Redesigning a minibinder against an S1 motif domain-containing protein

The target was an S1 motif domain-containing protein from Paenibacillus.

Target sequence: MKYIKAYGLEENEFYYFEVDAYMTAYRQVSITDDQYIVSIAPDFQLSDQEVEMFDGDEAISIELFNEVWEKAVAPYKATWVQVKQNYLPTDSVTGTIMMFYPQGVIIRLSHDVYAVADDIEFRRHTRPEHMYPGYRVHGTVKHYDDNNFWLVLENCKVTGEKMSV

Starting binder: MRARKYRFENEELRDGAYAALLEMVEDPSLSEEEREQLDDLMWVLGSQLPREVREFRAKYGLEDLKPSEVTRAVVELFAEFVAERRAR

Predicted starting complex, target first:
């Protein structure tokens, strides 16, 4: 992973990215004035294009990125602690496909509870027409993504029912 | 650079393309090759992940396709798919 600080078109716009070797963004913090917008719930703001480096953009350390990230997601940490207490490994859960991230399929279980399932495994066992926002999913809690505040699911299966998202 | 939300800018177009593809996949006369092509279109349309877009570009000779152009590309390829079926 590489870490980038980028400048927006406006003087007061900054972006922090965690990117892979293809420059695909995995985590993002967008800052306008003193307002933080993050790539996880509730904002789900993530670049859908490979990140380009422009003049003035900077390679930064993982430590600097994580410092910014922890500050940006701090308002949501208390809820995440409670989510981990209520959802344990091996628990069966159901949810709705929300969107697709590089980390996998993003599934909403309830208002404040989000999960990720590996899209390669999920795609292998799911008809392509069911890999679309709104489809209901059954899965099992495997572990936790403490960086993104997501449950990590395994053995996911679309139940064939579609809901509005 | 501007950050983008998880929502597609052309959600209405994407949803319309998806509905059309979903209707076509129900056709019992589809060949294996036709079904494979429709599966590829539906998968890239729904997921629009950079990896899936790169694989899609390589398979269909669309190496210049940007992720933001995927919905339009799917619509165009689907229109060609329909036209070719009507011509046979």
């Amino acid at each position: 992973m590489k870490y980038i600080k980028a400048y927006g078109l406006e003087e007061n716009e900054f972006y922090y990215f965690e990117v892979d070797a293809y420059m695909t963004a995995y985590r993002q913090v967008s800052i306008t004035d003193d307002q933080y917008i993050v790539s996880i719930a509730p904002d789900f703001q993530l670049s859908d294009q490979e990140v380009e480096m422009f003049d003035g953009d900077e390679a930064i350390s993982i430590e600097l990125f994580n410092e910014v990230w922890e500050k940006a997601v701090a308002p949501y940490k208390a809820t995440w602690v409670q989510v981990k207490q209520n959802y344990l490994p091996t628990d069966s859960v159901t949810g709705t496909i929300m969107m697709f991230y590089p980390q996998g399929v993003i599934i909403r279980l309830s208002h404040d509870v989000y999960a990720v399932a590996d899209d390669i495994e999920f795609r292998r066992h799911t008809r392509p027409e069911h890999m679309y926002p709104g489809y209901r999913v059954h899965g099992t809690v495997k572990h936790y993504d403490d960086n993104n505040f997501w449950l990590v699911l395994e053995n996911c299966k679309v139940t064939g029912e579609k809901m509005s998202v | 650079m501007r950050a983008r939300k998880y929502r597609f800018e052309n959600e209405e177009l994407r949803d319309g393309a998806y509905a059309a593809l979903l209707e076509m996949v129900e056709d019992p006369s589809l060949s294996e090759e036709e079904r494979e092509q429709l599966d590829d279109l539906m998968w890239v349309l729904g997921s629009q992940l950079p990896r899936e877009v790169r694989e899609f570009r390589a398979k269909y000779g669309l190496e210049d396709l940007k992720p933001s152009e995927v919905t339009r590309a799917v619509v165009e390829l689907f229109a060609e798919f329909v036209a070719e079926r009507r011509a046979r």

All structures came from modelling, and the effects on binding were predicted from those interfaces rather than measured.

Step 1. As a result of changing arginine 4 to lysine, aspartate 15 to asparagine and methionine 42 to alanine, much predicted affinity was lost. In the parent, here the starting design, Arg4 had paired backbones with target Leu46, Asp15 had hydrogen-bonded to target Tyr132, and Met42 had rested on target Glu129. The variant could not be placed reliably, so no one replacement could be blamed.

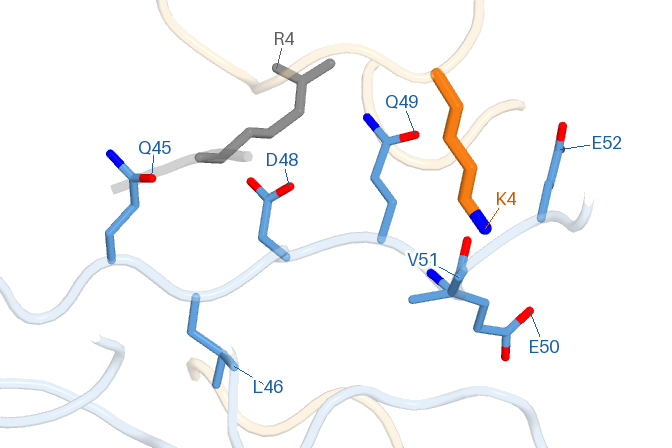
Arginine 4 to lysine, overlaid on the parent's pose near Leu46 and Asp48, with the old side chain gray, the new one orange and target residues blue. Here and below, any dashes link polar atoms that lie close in one sampled model; a bond that most other predictions lack is treated as absent in the text.

Step 2. Once arginine 14 to lysine, methionine 42 to lysine and proline 67 to threonine were made, the modelled interaction was severely undermined. Arg14 had both packed against and hydrogen-bonded to target Tyr132, which lysine, lacking the flat guanidinium group, may do less well. No dependable pose emerged to show whether this mattered.

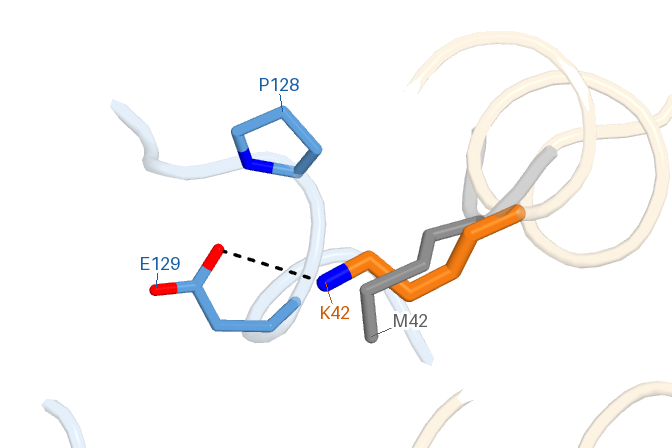
Methionine 42 to lysine, with target Pro128 and Glu129.

Step 3. With the parent as the baseline, lysine 5 to leucine, aspartate 15 to tyrosine and arginine 54 to histidine sharply lowered predicted affinity. Arg54 had lain against target Tyr22 and formed a salt bridge with target Glu50. Histidine, shorter and mostly neutral, seemed a poor substitute, though the variant's position was too uncertain to tell.

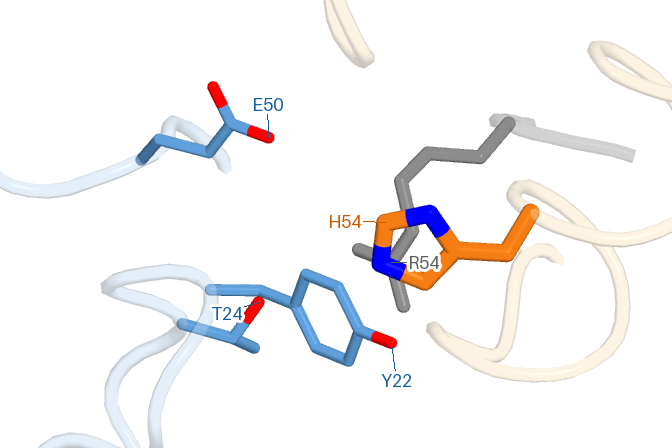
Arginine 54 to histidine, with target Tyr22, Thr24 and Glu50.

Step 4. It seemed that tyrosine 6 to asparagine, leucine 49 to methionine and arginine 54 to tyrosine left predicted affinity lower. The binder shifted, and Asn6 lost the backbone hydrogen bond and packing that tyrosine had made with target Phe44. Met49 held the target's Phe100 and Tyr101 but exchanged Pro102 for Gly104. Tyr54 still met target Tyr22 but had no charge to offer Glu50.

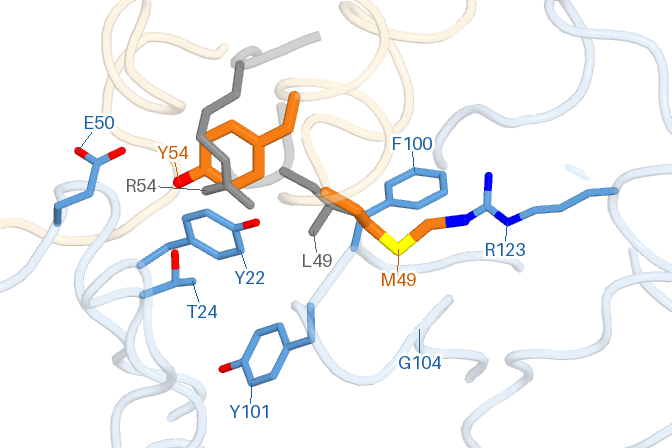
Leucine 49 to methionine and arginine 54 to tyrosine, with target Tyr22, Glu50, Phe100 and Tyr101.

Step 5. Once arginine 14 to aspartate and leucine 22 to isoleucine were introduced, the computed interaction weakened. Ile22 packed on target Glu129 as leucine had, but the short Asp14 no longer reached target Tyr132. The binder's Asp15 also lost its hydrogen bond to that tyrosine, and its Arg35 lost a salt bridge to Glu129. Releasing Tyr132 was a plausible cause.

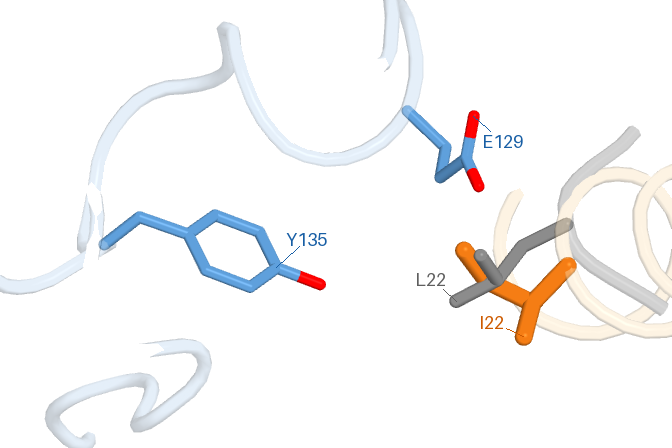
Leucine 22 to isoleucine, with target Glu129 and Tyr135.

Step 6. As a result of changing arginine 2 to asparagine, aspartate 15 to glutamate and leucine 41 to phenylalanine, predicted affinity was gained, and this variant became the parent. In a shifted pose, Asn2 packed on target Phe54, whereas arginine had only grazed target Tyr15. Glu15, one methylene longer, kept the hydrogen bond to target Tyr132 and added packing, although the binder's Arg14 lost its own hydrogen bond there. Position 41 made no lasting contact before or after. The credit could not be divided.

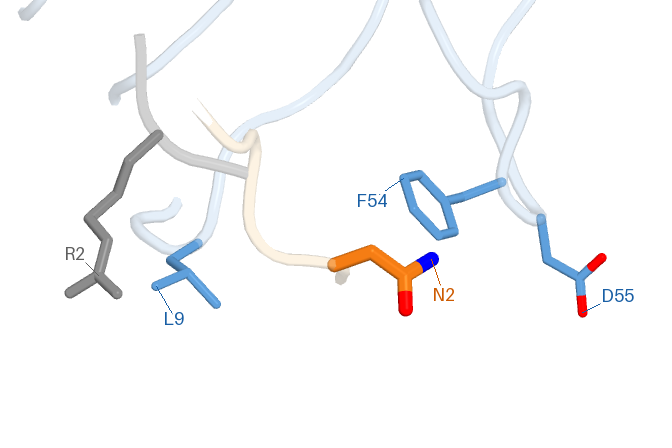
Arginine 2 to asparagine, with the old binder overlaid on the new pose beside target Leu9, Phe54 and Asp55.

Step 7. Once arginine 4 to tyrosine, methionine 42 to aspartate and leucine 49 to isoleucine were made, the predicted interaction was badly undermined. Arg4 had by then been forming a salt bridge with target Asp57, and Met42 had covered target Pro128 and Glu129. Aspartate would put a negative charge beside that glutamate, but with no credible pose, repulsion remained a guess.

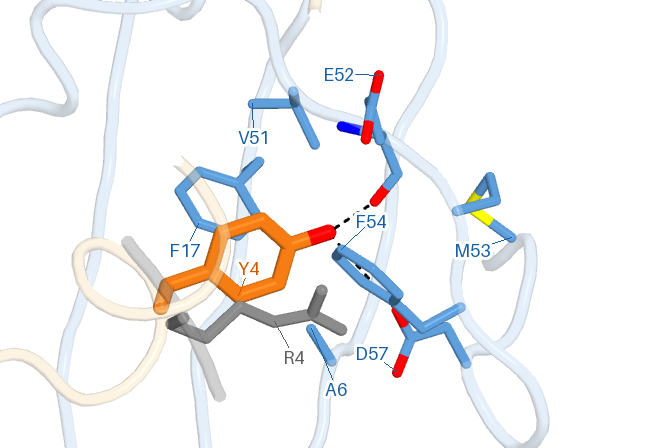
Arginine 4 to tyrosine, with target Glu52, Phe54 and Asp57.

Step 8. Relative to the parent, alanine 17 to valine and methionine 42 to phenylalanine greatly lowered computed affinity. Neither residue at position 17 held the target. The binder moved, and Phe42 lay against target Tyr132 instead of Pro128 and Glu129. The binder's Glu15 lost its hold on Tyr132, and its Arg4 let go of target Asp57. Fresh contacts from binder Tyr18 and Leu22 apparently did not compensate.

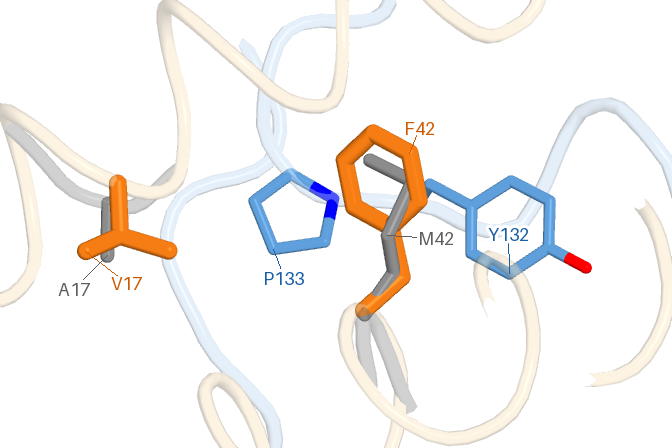
Methionine 42 to phenylalanine and alanine 17 to valine, with the old binder overlaid on the new pose near target Tyr132 and Pro133.

Step 9. It appeared that asparagine 2 to arginine, tyrosine 18 to histidine and leucine 49 to phenylalanine left predicted affinity far lower. Tyr18 had packed on the target's Tyr132 and Tyr135 while hydrogen-bonding to Tyr135 and the Glu129 backbone. Histidine probably lacked the reach for this, although the model gave no trustworthy placement.

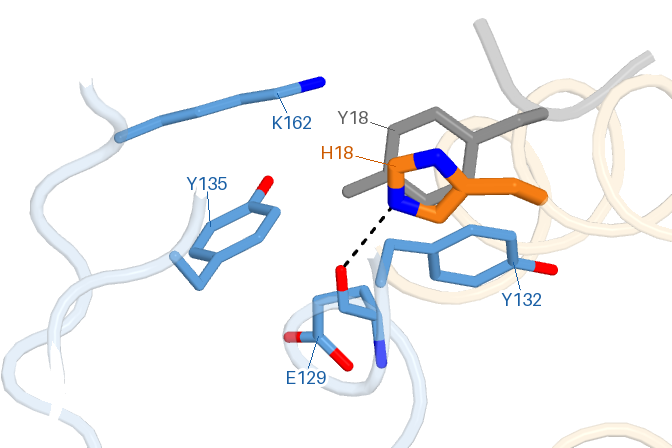
Tyrosine 18 to histidine, with target Glu129, Tyr132 and Tyr135.

Step 10. Once arginine 4 to leucine, aspartate 39 to glutamate and methionine 42 to phenylalanine were introduced, the modelled interaction strengthened, giving a new parent. The pose shifted, and Leu4 gave up arginine's contacts, merely brushing target Phe44. Glu39 kept the packing on target Pro128 without aspartate's close approach to the like-charged Glu129, though binder Arg35 lost its salt bridge there. Unlike in step 8, Phe42 sat on Pro128 and Glu129, suggesting that the ring's value depended on the accompanying replacements.

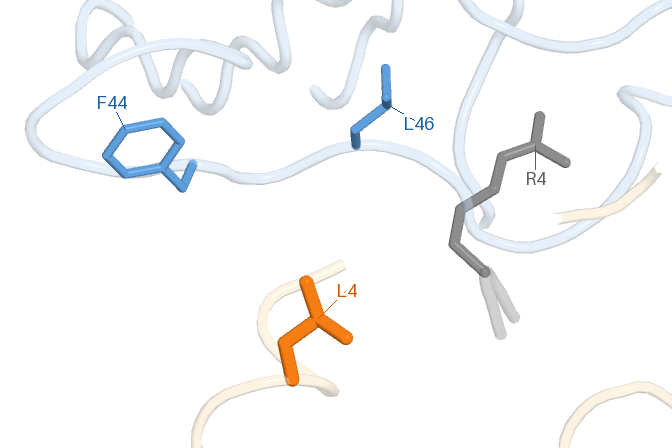
Arginine 4 to leucine, with the old binder overlaid on the new pose near target Phe44 and Leu46.

Step 11. As a result of changing lysine 5 to serine and leucine 45 to methionine, predicted affinity was lost. Ser5 added a hydrogen bond to target Asp48, and Met45, like leucine, only skimmed target Tyr132. Elsewhere, binder Glu26 gained a salt bridge to target Arg127, but binder Tyr18 stopped packing on target Tyr135 and Lys162. That packing may have been worth more than the new polar contacts.

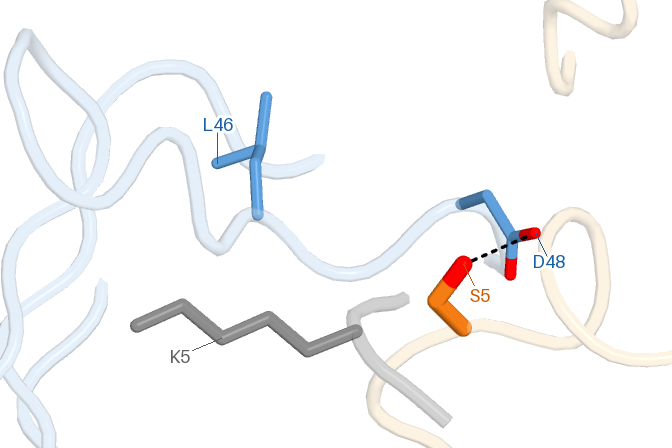
Lysine 5 to serine, with the old binder overlaid on the new pose near target Leu46 and Asp48.

Step 12. Once methionine 1 to histidine, arginine 14 to tyrosine and leucine 49 to phenylalanine were made, the computed interaction was heavily undermined. His1 lost a backbone hydrogen bond to target Gln45, and Tyr14 lacked arginine's packing on target Tyr132 and Pro133. In the altered pose, Phe49 kept target Phe100 but left Tyr101 and Pro102 for residues including Asp119 and Arg123, perhaps less suitable neighbours for a nonpolar ring.

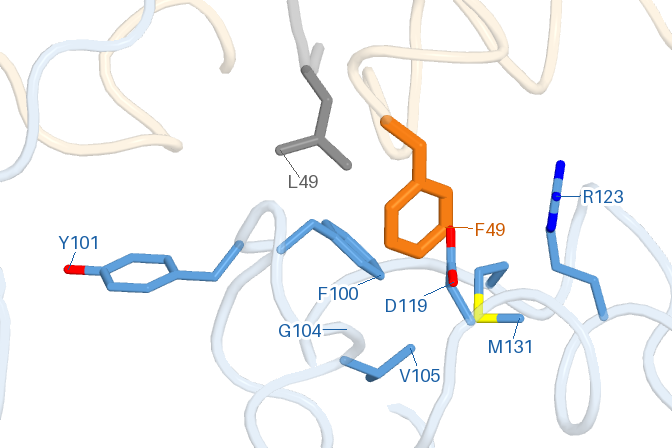
Leucine 49 to phenylalanine, with target Phe100, Tyr101, Asp119 and Arg123.

Step 13. Against the parent, arginine 14 to glycine and glutamate 39 to glutamine lowered predicted affinity steeply. Gln39 still lay on target Pro128, but Gly14 had no side chain for target Tyr132 and Pro133. The binder moved, and its Glu15 came off Tyr132 too. This echoed step 5, although glycine may also have loosened the first helix.

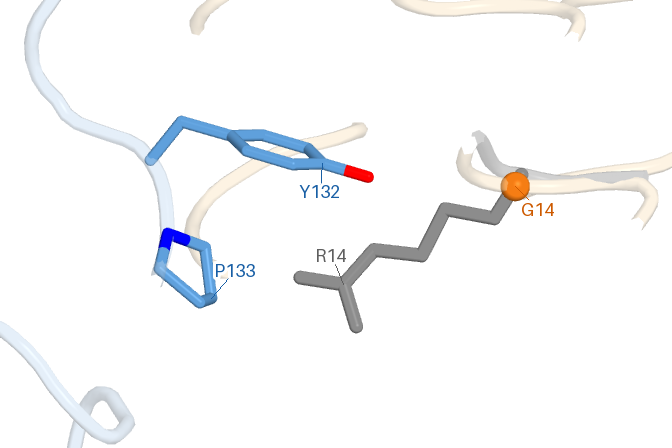
Arginine 14 to glycine, with target Tyr132 and Pro133.

Step 14. It seemed that glutamate 11 to tryptophan, tryptophan 43 to histidine and proline 67 to glycine left modelled affinity much lower. Trp43 had spanned the target's Arg123, Pro128 and Met131, whereas the smaller histidine reached only Arg123. Gly67 lost most of proline's contact with target Gln49, and position 11 stayed out of the interface. Lost nonpolar coverage offered one explanation, but the pose also changed.

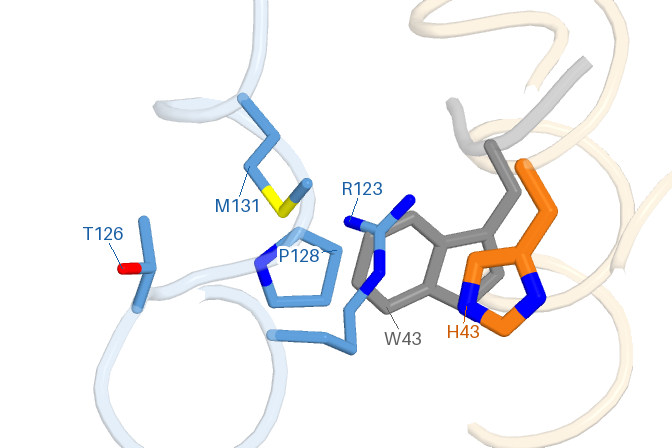
Tryptophan 43 to histidine, with target Arg123, Pro128 and Met131.

Step 15. Once tyrosine 18 to phenylalanine, leucine 22 to tryptophan and glycine 46 to leucine were introduced, the predicted interaction weakened drastically. Without the hydroxyl, Phe18 made neither of tyrosine's hydrogen bonds and retained only target Tyr132. Trp22 spread onto the target's Tyr132 and Tyr135, and Leu46 onto its Phe100, Met131 and Tyr132. The added bulk may have displaced the binder, whose Arg14 and Glu15 both stopped packing on Tyr132.

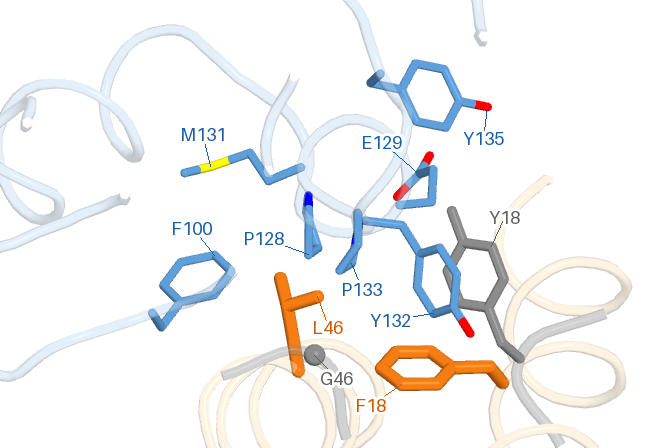
Glycine 46 to leucine and tyrosine 18 to phenylalanine, with target Phe100, Glu129, Met131, Tyr132 and Tyr135.

Step 16. As a result of changing glutamate 11 to leucine and arginine 51 to threonine, a great deal of computed affinity was lost. Position 11 again made no steady contact. Arg51 had formed a salt bridge with target Asp119, despite lying near the positive Arg123; Thr51 held nothing, and the pose shifted. The missing bridge was the likelier cause, though it was not isolated.

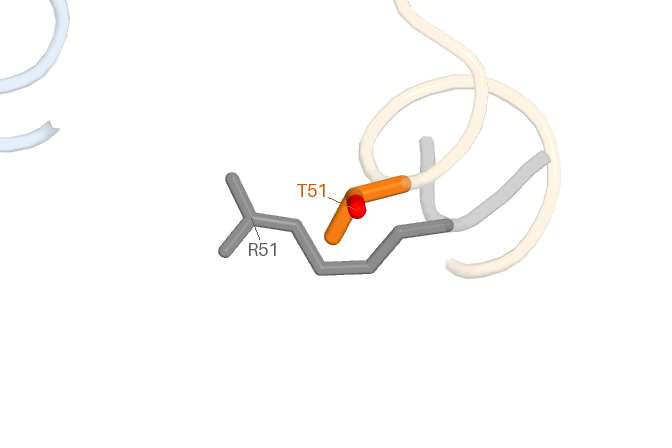
Arginine 51 to threonine, with the old binder overlaid on the new pose and no target residue near enough to draw.

Step 17. Once methionine 1 to serine, arginine 14 to leucine and glutamate 26 to tyrosine were made, the predicted interaction was deeply undermined. In the parent, Met1 had hydrogen-bonded through its backbone to target Gln45, Arg14 had covered target Tyr132 and Pro133, and Glu26 had grazed target Arg127. The variant found no convincing pose, leaving the cause unresolved.

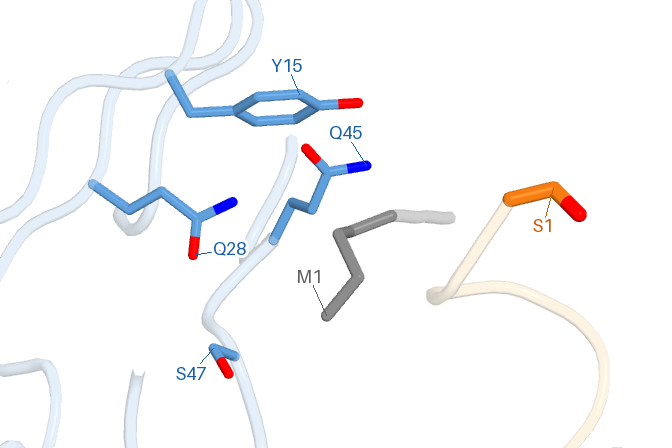
Methionine 1 to serine, overlaid on the parent's pose near target Tyr15, Gln45 and Ser47.

Step 18. With the parent as the baseline, alanine 17 to valine and leucine 77 to methionine raised predicted affinity, and both were kept. Neither position engaged the target before or after, so direct contacts did not explain the gain. Binder Glu26 acquired a salt bridge to target Arg127, and binder Leu45 settled against target Tyr132, possibly through adjusted packing among the binder's helices.

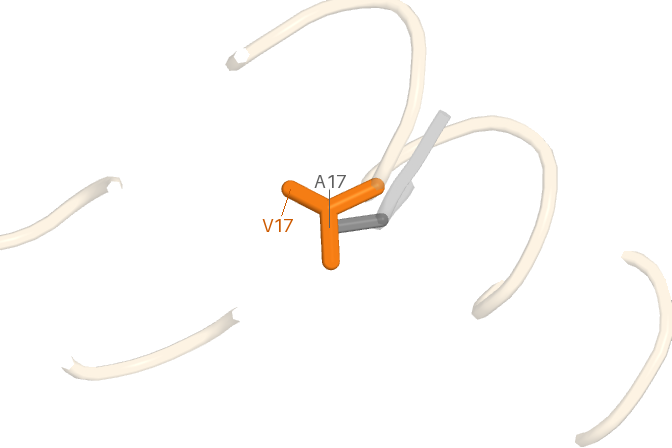
Alanine 17 to valine, with no target residue near enough to draw.

The best design came from step 18 and carried the replacements of steps 6, 10 and 18. Its modelled interface was confident, and its predicted binding was far better than that of the start.

Final binder: MNALKYRFENEELREGVYAALLEMVEDPSLSEEEREQLEDFFWVLGSQLPREVREFRAKYGLEDLKPSEVTRAVVEMFAEFVAERRAR

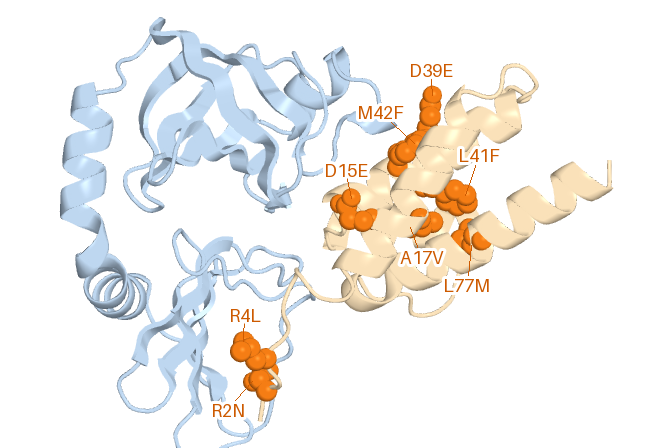
The final complex, with the target pale blue, the binder pale orange and side chains differing from the start as orange spheres.

Because replacements came in groups, the preferences at single positions remained inferences. The predictions favored surrounding target Tyr132 with the binder's long Arg14 and Glu15, its Leu45, and its Tyr18, which also hydrogen-bonded to target Tyr135 and the Glu129 backbone. Around target Pro128, they favored Glu39, the broad ring of Trp43 and, in the right pose, Phe42. Leucine at binder position 49 suited the target's Phe100, Tyr101 and Pro102.

Complementary charges completed the preferred interface, with the binder's Glu26, Arg51, Glu52 and Arg54 facing the target's Arg127, Asp119, Arg123 and Glu50, respectively. The binder's N-terminal loop changed partners between poses and offered no firm rule.

The predictions argued against replacing the binder's Arg14, Tyr18 or Leu49, shrinking its Trp43, removing the charge at 51 or 54, or placing a small or charged residue at 42. They did not reward extra bulk or new polar contacts when these came at the expense of the hold on target Tyr132 and Tyr135.